The target is a heme-binding protein from Pseudomonadota: MSKMKQKLFAGFFAAGSMVVAFSAGAQVSTSGYVLPMNLALQGALEAVQTCAAKGYDVTATVVDVAGTPQVVLRGDHATIHTKDTAYRKAYTIVTMGPIFHLDVTSQFLDTLAKYPPLAAQGLAATPNVLALPGGAAIKVHDEIVAGIGVGGSPGGDKDEACAKAGVAKIQAGLPH

The starting minibinder: MTFVEDDNGEYVLDKDGDPILEDNKVVLKPTKDVKLMEGKSYHVELIDRDGKTHKFTLKRKAK

Predicted starting complex, target first:
């Protein structure tokens, strides 16, 4: 391994600054588990089909722990804005979920209700966060490793039921 | 790229219902084990490990 990075940071250390050490693809999770694409797609597909069976045309999005989209599934009549709302619900569960120990984004609303209104509004206004029901955590040994978000039903509770169905579908394929 | 929609369009997963990946690319094949609702279509975007987006339509056609 080349020592060129060390010499650059040694010059940086002469000012007493914080050591900056990067690794490509810095990990967000502690387990290191990466949800396989096949499980991500199966979960998203179960979510959209669960909603479709109830007459709801939705988008389901699966994100990794960094909030990076893995799968976007938009039902034929789901409006285009649901790509954004499904993404943000998934993003919310993988970011706020570890902090507040969430299984679903409806629990984030319960968390926000404990804060003064201005603080709750500030937290909910975090970029890419959407404080609505419809996101569900994918967990391995109680760690959130991915998230499913659903948008497009006439109510976030209906979206969230579909997201939970997606998680339930793939649970047997996760490490035990 | 095999994920373009111009086959019969109903199935993009392998025989076990899994997407097929080779060399960080999605390789899509129809499979009878995918249980799509008849007459439903889904616009799919898969994002591979290189950050490339693969777009296609997944649907079940009448037999």
């Amino acid at each position: 391994m080349s020592k060129m990075k060390q010499k650059l940071f040694a010059g940086f250390f002469a000012a007493g600054s914080m050591v900056v050490a990067f690794s490509a693809g810095a990990q967000v999770s502690t387990s290191g588990y990466v949800l396989p694409m096949n499980l991500a797609l199966q979960g998203a597909l179960e979510a959209v089909q669960t909603c479709a069976a109830k007459g709801y045309d939705v988008t389901a999005t699966v994100v990794d722990v960094a909030g990076t989209p893995q799968v976007v599934l938009r039902g034929d009549h789901a409006t285009i804005h649901t790509k954004d709302t499904a993404y943000r619900k998934a993003y919310t569960i993988v970011t706020m979920g570890p902090i507040f120990h969430l299984d679903v984004t409806s629990q984030f609303l319960d968390t926000l209700a404990k804060y003064p209104p201005l603080a709750a509004q500030g937290l909910a206004a975090t970029p890419n966060v959407l404080a609505l029901p419809g996101g569900a955590a994918i967990k391995v040994h109680d760690e959130i490793v991915a998230g499913i978000g659903v948008g497009g039903s006439p109510g976030g509770d209906k979206d969230e039921a579909c997201a939970k169905a997606g998680v339930a579908k793939i649970q047997a394929g996760l490490p035990h | 790229m095999t994920f373009v929609e111009d086959d019969n369009g109903e199935y993009v997963l392998d025989k076990d219902g899994d997407p097929i990946l080779e060399d960080n690319k999605v390789v899509l094949k129809p499979t009878k084990d995918v249980k799509l609702m008849e007459g439903k279509s889904y616009h799919v975007e898969l994002i591979d490990r290189d950050g490339k987006t693969h777009k296609f339509t997944l649907k079940r056609k009448a037999k």

All structures and binding effects described here were predicted by computation, not measured.

## Step 1: positions 44 and 45

With V to F at position 44 and E to Y at position 45, the binder was predicted to grip the target worse. Binder E45 had made a backbone hydrogen bond with target V72 and a salt bridge with target K83, while binder V44 grazed target V72 and L73. The variant could not be placed reliably; lost charge or added bulk may have been responsible.

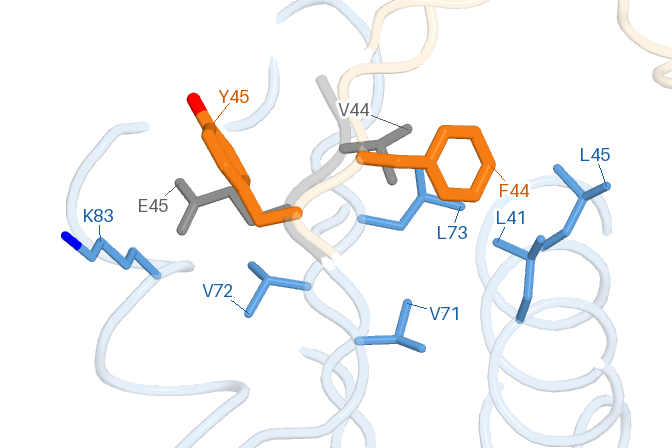
E to Y at position 45 and V to F at position 44 near target V72, L73 and K83, with old side chains gray, new ones orange and target residues blue. Dashes in these pictures mark polar contacts in a single prediction; only those that persist from model to model count as bonds in the text.

## Step 2: positions 40 and 47

Relative to the running best, still the starting design, K to E at position 40 and I to E at position 47 made a poorer predicted binder. Binder K40 had paired with target D57, and binder I47 had rested against target P69 and Q70. No dependable pose emerged, but glutamates could plausibly repel the aspartate and weaken that packing.

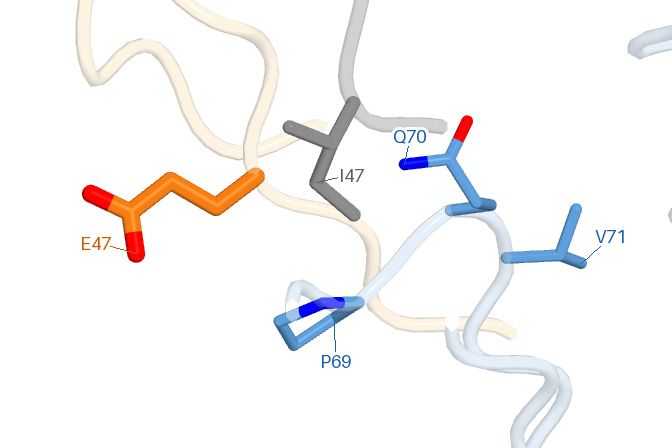
I to E at position 47, overlaid on the earlier pose, near target P69 and Q70.

## Step 3: positions 16, 17 and 36

After D to Q at position 16, G to N at position 17 and L to T at position 36, the complex was expected to form less readily. Of these binder residues, only L36 had a steady contact, with target L45. Smaller, polar threonine may cover that leucine poorly, though the new pose was uncertain.

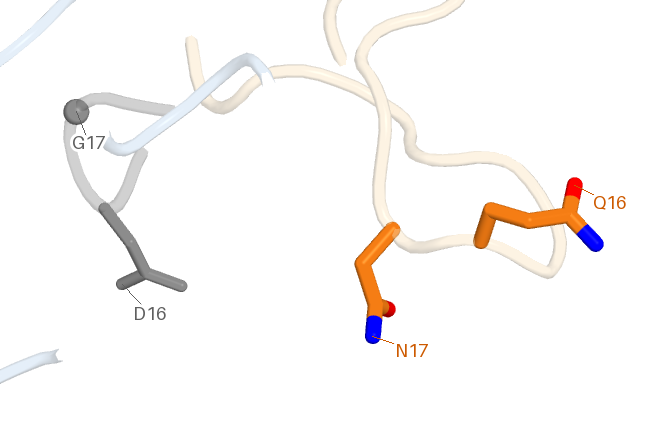
D to Q at position 16 and G to N at position 17, overlaid on the earlier pose, with no target residue nearby.

## Step 4: positions 21, 36 and 47

Applied to the running best, L to I at position 21, L to F at position 36 and I to V at position 47 disfavored predicted binding. Binder L36 and I47 had both packed against the target, unlike L21. The replacements were all hydrophobic yet gave no reliable pose, suggesting that shape mattered too.

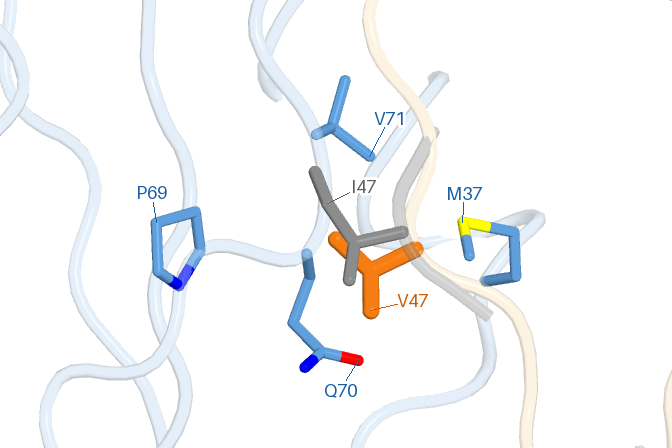
I to V at position 47 near target P69 and Q70.

## Step 5: positions 19 and 35

With P to D at position 19 and K to G at position 35, the modelled grip was about the same. Binder P19's packing against target M37 and binder K35's backbone hydrogen bond to target Q49 both faded to glancing contacts, so neither seemed essential. The mutations were not kept.

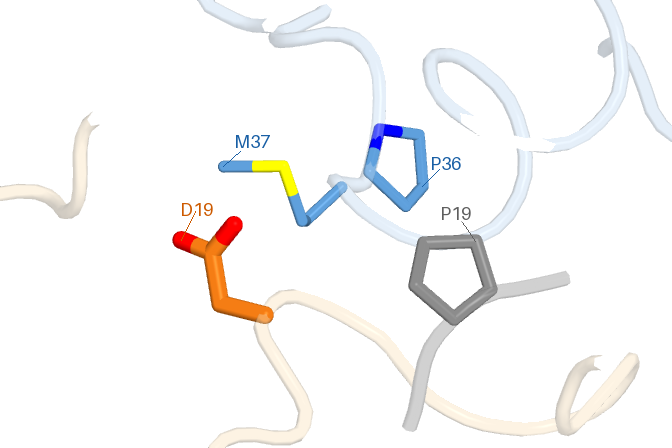
P to D at position 19 near target P36 and M37, with the old binder overlaid on the new pose.

## Step 6: positions 19, 41 and 43

Mutating P to L at position 19, S to K at position 41 and H to Y at position 43 made an equivalent predicted binder, which was not kept. Positions 41 and 43 retained their backbone hydrogen bonds to target D76 and R74, which may explain the tolerance, since such bonds need no particular side chain. Binder H43's bond to target D76 disappeared, as did packing by binder P19 and M37.

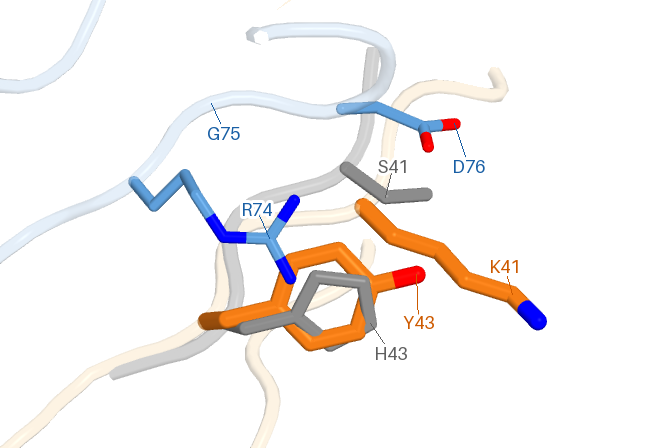
H to Y at position 43 and S to K at position 41 near target R74 and D76, with the old binder overlaid.

## Step 7: positions 34 and 35

After V to L at position 34 and K to T at position 35, the complex was predicted to form more readily, making this the running best. Binder V34 had packed only against target L45, whereas the longer leucine also reached L41 and Q42, a plausible source of the gain. Binder T35 kept the backbone bond to target Q49. Elsewhere, binder D33 gained a salt bridge with target K169, while binder K40 lost its own.

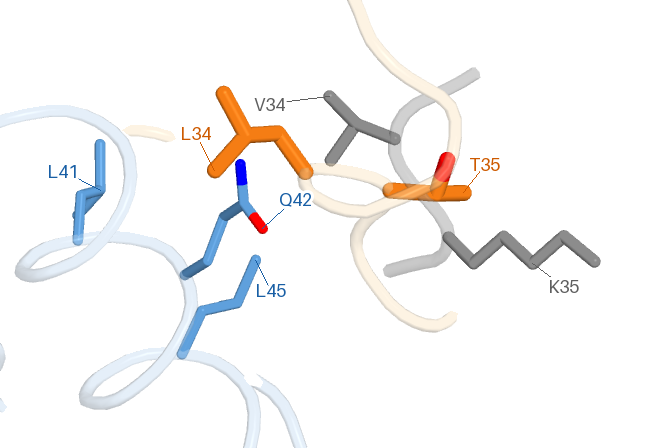
V to L at position 34 and K to T at position 35, with target L41, Q42 and L45.

## Step 8: positions 26, 27 and 30

Together, V to Y at position 26, V to I at position 27 and P to V at position 30 favored predicted binding and were carried forward. None of these positions had steadily touched the target. Now binder V30 packed against target M37, which binder Y26 also brushed, and removing proline may have steadied their helix. Binder L46 and R49 gained contacts with target L41 and V34, respectively, while binder D33 lost its salt bridge.

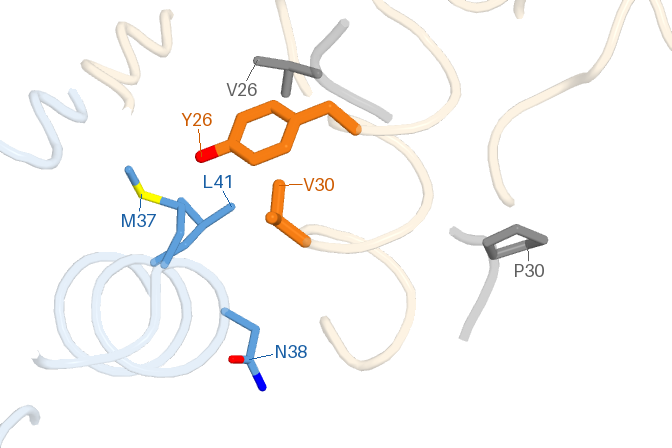
P to V at position 30 and V to Y at position 26 near target M37 and L41, with the old binder overlaid.

## Step 9: positions 33 and 45

With D to A at position 33 and E to P at position 45, the predicted grip was far worse. Binder D33 had only skimmed target Q42, but binder E45 had bonded to target V72 and K83. Proline lacks both charge and a backbone NH, so it probably disrupted the strand pairing, although no trustworthy pose showed this.

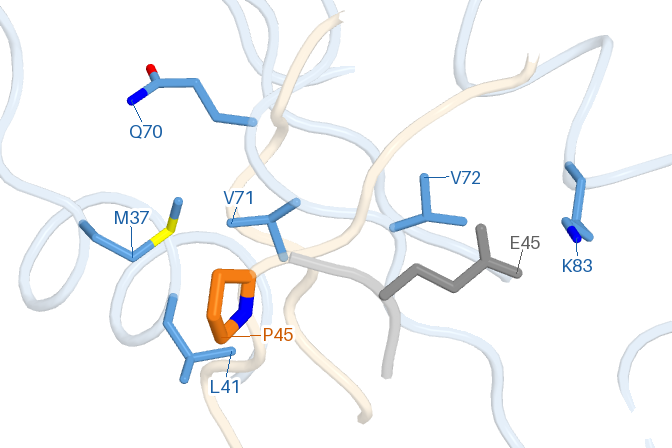
E to P at position 45, overlaid on the earlier pose, near target V72 and K83.

## Step 10: positions 26, 37 and 43

Relative to the running best, Y to V at position 26, M to E at position 37 and H to N at position 43 made a far poorer predicted binder. Binder M37 had lain against target Q49 and A52, and binder H43 against target R74. Charged glutamate and smaller asparagine may have lost that packing, but the pose was unresolved.

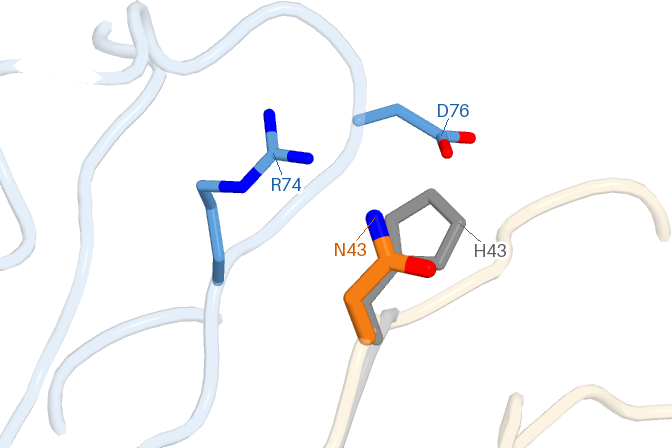
H to N at position 43 near target R74 and D76.

## Step 11: positions 5, 26 and 49

After E to L at position 5, Y to F at position 26 and R to E at position 49, the complex was expected to form about as readily, so the running best stood. Binder F26 settled against target M37, while position 49 lost contact with target V34, perhaps an even trade. Position 5 stayed out of the interface.

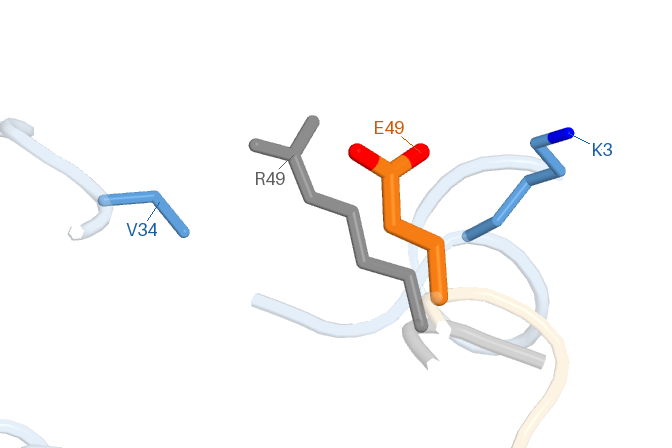
R to E at position 49 near target K3 and V34.

## Step 12: positions 36, 46 and 48

Applied together, L to S at position 36, L to F at position 46 and D to V at position 48 strongly disfavored predicted binding. Binder L46 had nestled among target M37, L41 and V71, where a rigid ring may not fit. The other positions had made only light contact, but without a reliable pose neither could be excused.

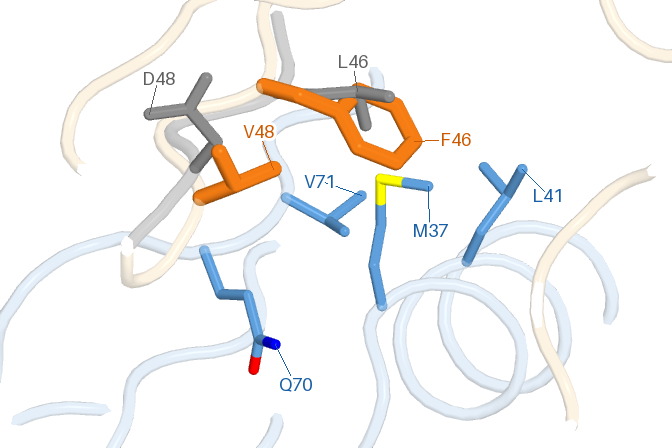
L to F at position 46 and D to V at position 48 near target M37, L41 and V71.

## Step 13: positions 36, 37 and 48

With L to S at position 36, M to H at position 37 and D to F at position 48, the computed grip was far worse. Histidine may not reproduce the flexible methionine's fit against target Q49 and A52. However, the pose was uncertain, and positions 36 and 48 had also changed in step 12.

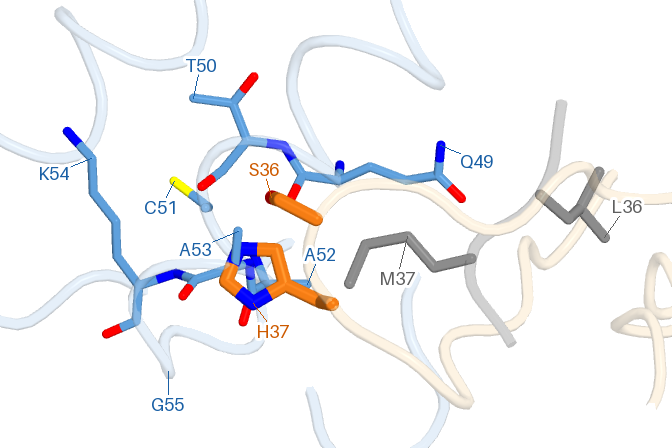
M to H at position 37 and L to S at position 36, overlaid on the earlier pose, near target Q49 and A52.

## Step 14: positions 26 and 48

Mutating Y to W at position 26 and D to I at position 48 made a far poorer predicted binder, with no settled pose. Both original residues had merely grazed target M37, so contacts did not explain the loss. As in steps 12 and 13, binder D48 became hydrophobic, hinting that its polarity mattered.

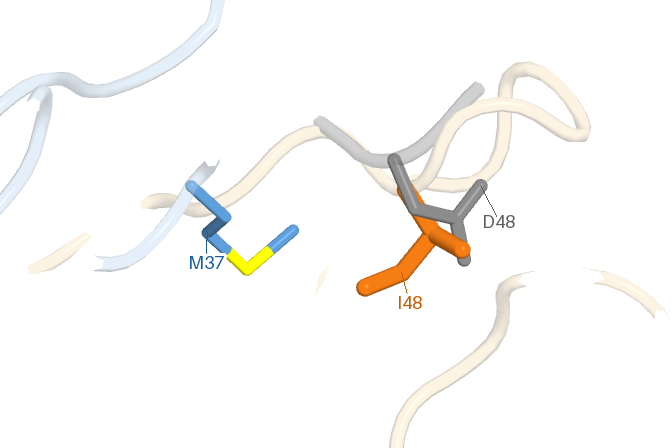
D to I at position 48 near target M37.

## Step 15: positions 29 and 31

After K to S at position 29 and T to I at position 31, the complex was predicted to form far more readily, and this became the running best. Direct contacts explained little: position 29 still made no steady contact, and position 31 still only brushed target L41. Binder V30 and E45 gained packing against target L41 and V72, respectively, while binder Y42 lost target G75, so the binder may have seated differently.

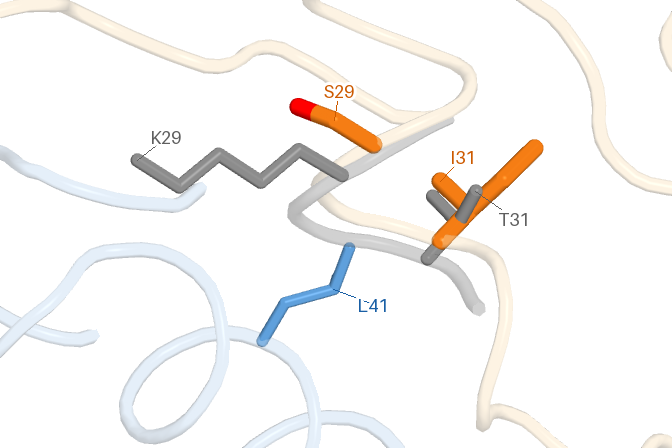
T to I at position 31 and K to S at position 29, with target L41 and the old binder overlaid.

## Step 16: positions 36 and 45

Applied to the running best, L to T at position 36 and E to I at position 45 strongly disfavored predicted binding. Binder L36 had covered target L45, and isoleucine could not replace the salt bridge to target K83. Either loss could have mattered, as the variant found no convincing placement.

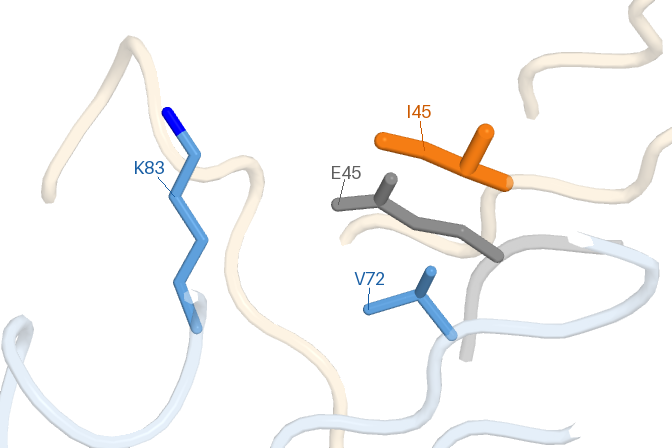
E to I at position 45 near target V72 and K83.

## Step 17: positions 35 and 49

With T to D at position 35 and R to E at position 49, the modelled grip was far worse. Contacts offered no explanation: position 35 kept its backbone bond to target Q49, and position 49 had no steady partner before or after. Added negative charge might have contributed, though binder E49 had been tolerated in step 11.

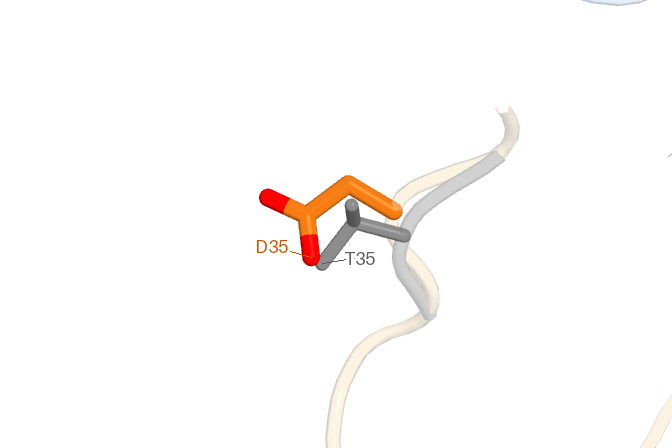
T to D at position 35, with no target residue close enough to draw.

## Step 18: positions 42 and 45

Relative to the running best, Y to M at position 42 and E to K at position 45 made a far poorer predicted binder. Binder Y42 had spanned target L45, V48, Q49 and L73, also hydrogen bonding to Q49. The new pose was unreliable, but methionine lacks the ring and hydroxyl, and lysine could repel target K83.

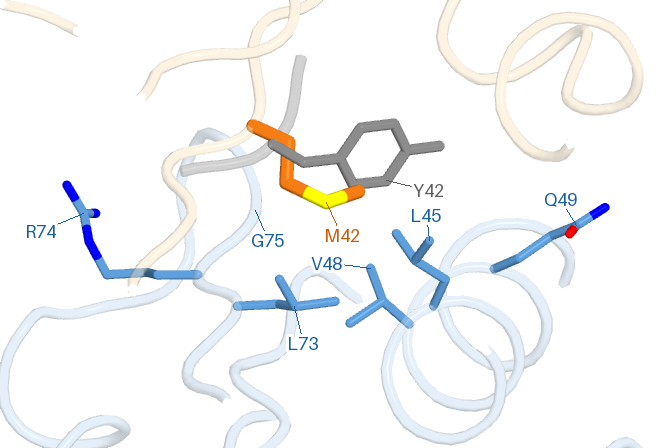
Y to M at position 42 near target L45, V48, Q49 and L73.

## Step 19: positions 46 and 47

After L to M at position 46 and I to Q at position 47, the complex was expected to form far less readily. Binder M46 still met target M37 and V71 but lost L41. Binder Q47 kept the backbone bond to target Q70 but no longer packed against it or P69, suggesting that strand pairing needed side-chain support.

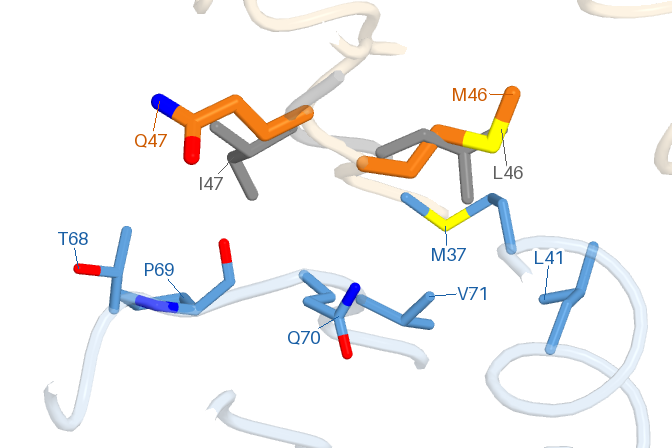
L to M at position 46 and I to Q at position 47 near target L41, P69, Q70 and V71.

## The overall best

The best design came from step 15 and also carried the mutations of steps 7 and 8. It was predicted to bind far better than the start, with a confidently modelled interface.

Its sequence: MTFVEDDNGEYVLDKDGDPILEDNKYILSVIKDLTLMEGKSYHVELIDRDGKTHKFTLKRKAK

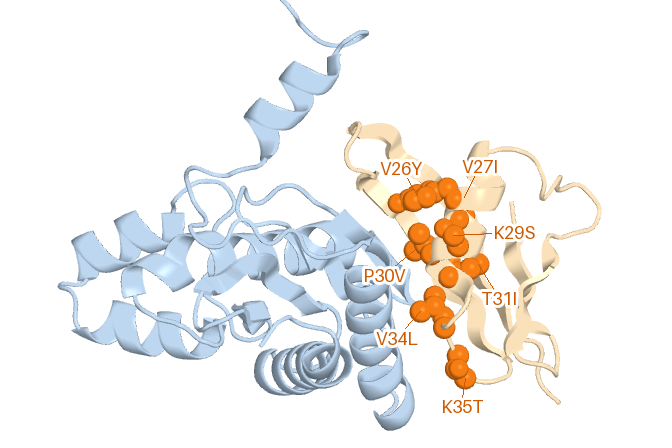
The final complex, with the target pale blue, the binder pale orange and mutated side chains as orange spheres.

## What this target wants

The predictions favored a binder strand whose positions 41, 43, 45 and 47 paired through the backbone with target D76, R74, V72 and Q70. Along it, they favored an aromatic Y42 between the target's helix and strand, an acidic E45 facing target K83, and branched hydrophobic L46 and I47. They also favored nonpolar cover for target M37, L41, L45 and A52, supplied by binder V30, L34, L36 and M37, with backbone bonds from binder positions 35 and 37 to target Q49. Binder S29 and I31 helped as a pair, apparently indirectly.

The predictions disfavored variants that replaced binder L36, M37, Y42, E45, L46 or I47, or made binder D48 hydrophobic. Because every step combined mutations, these preferences for individual positions remain inferences.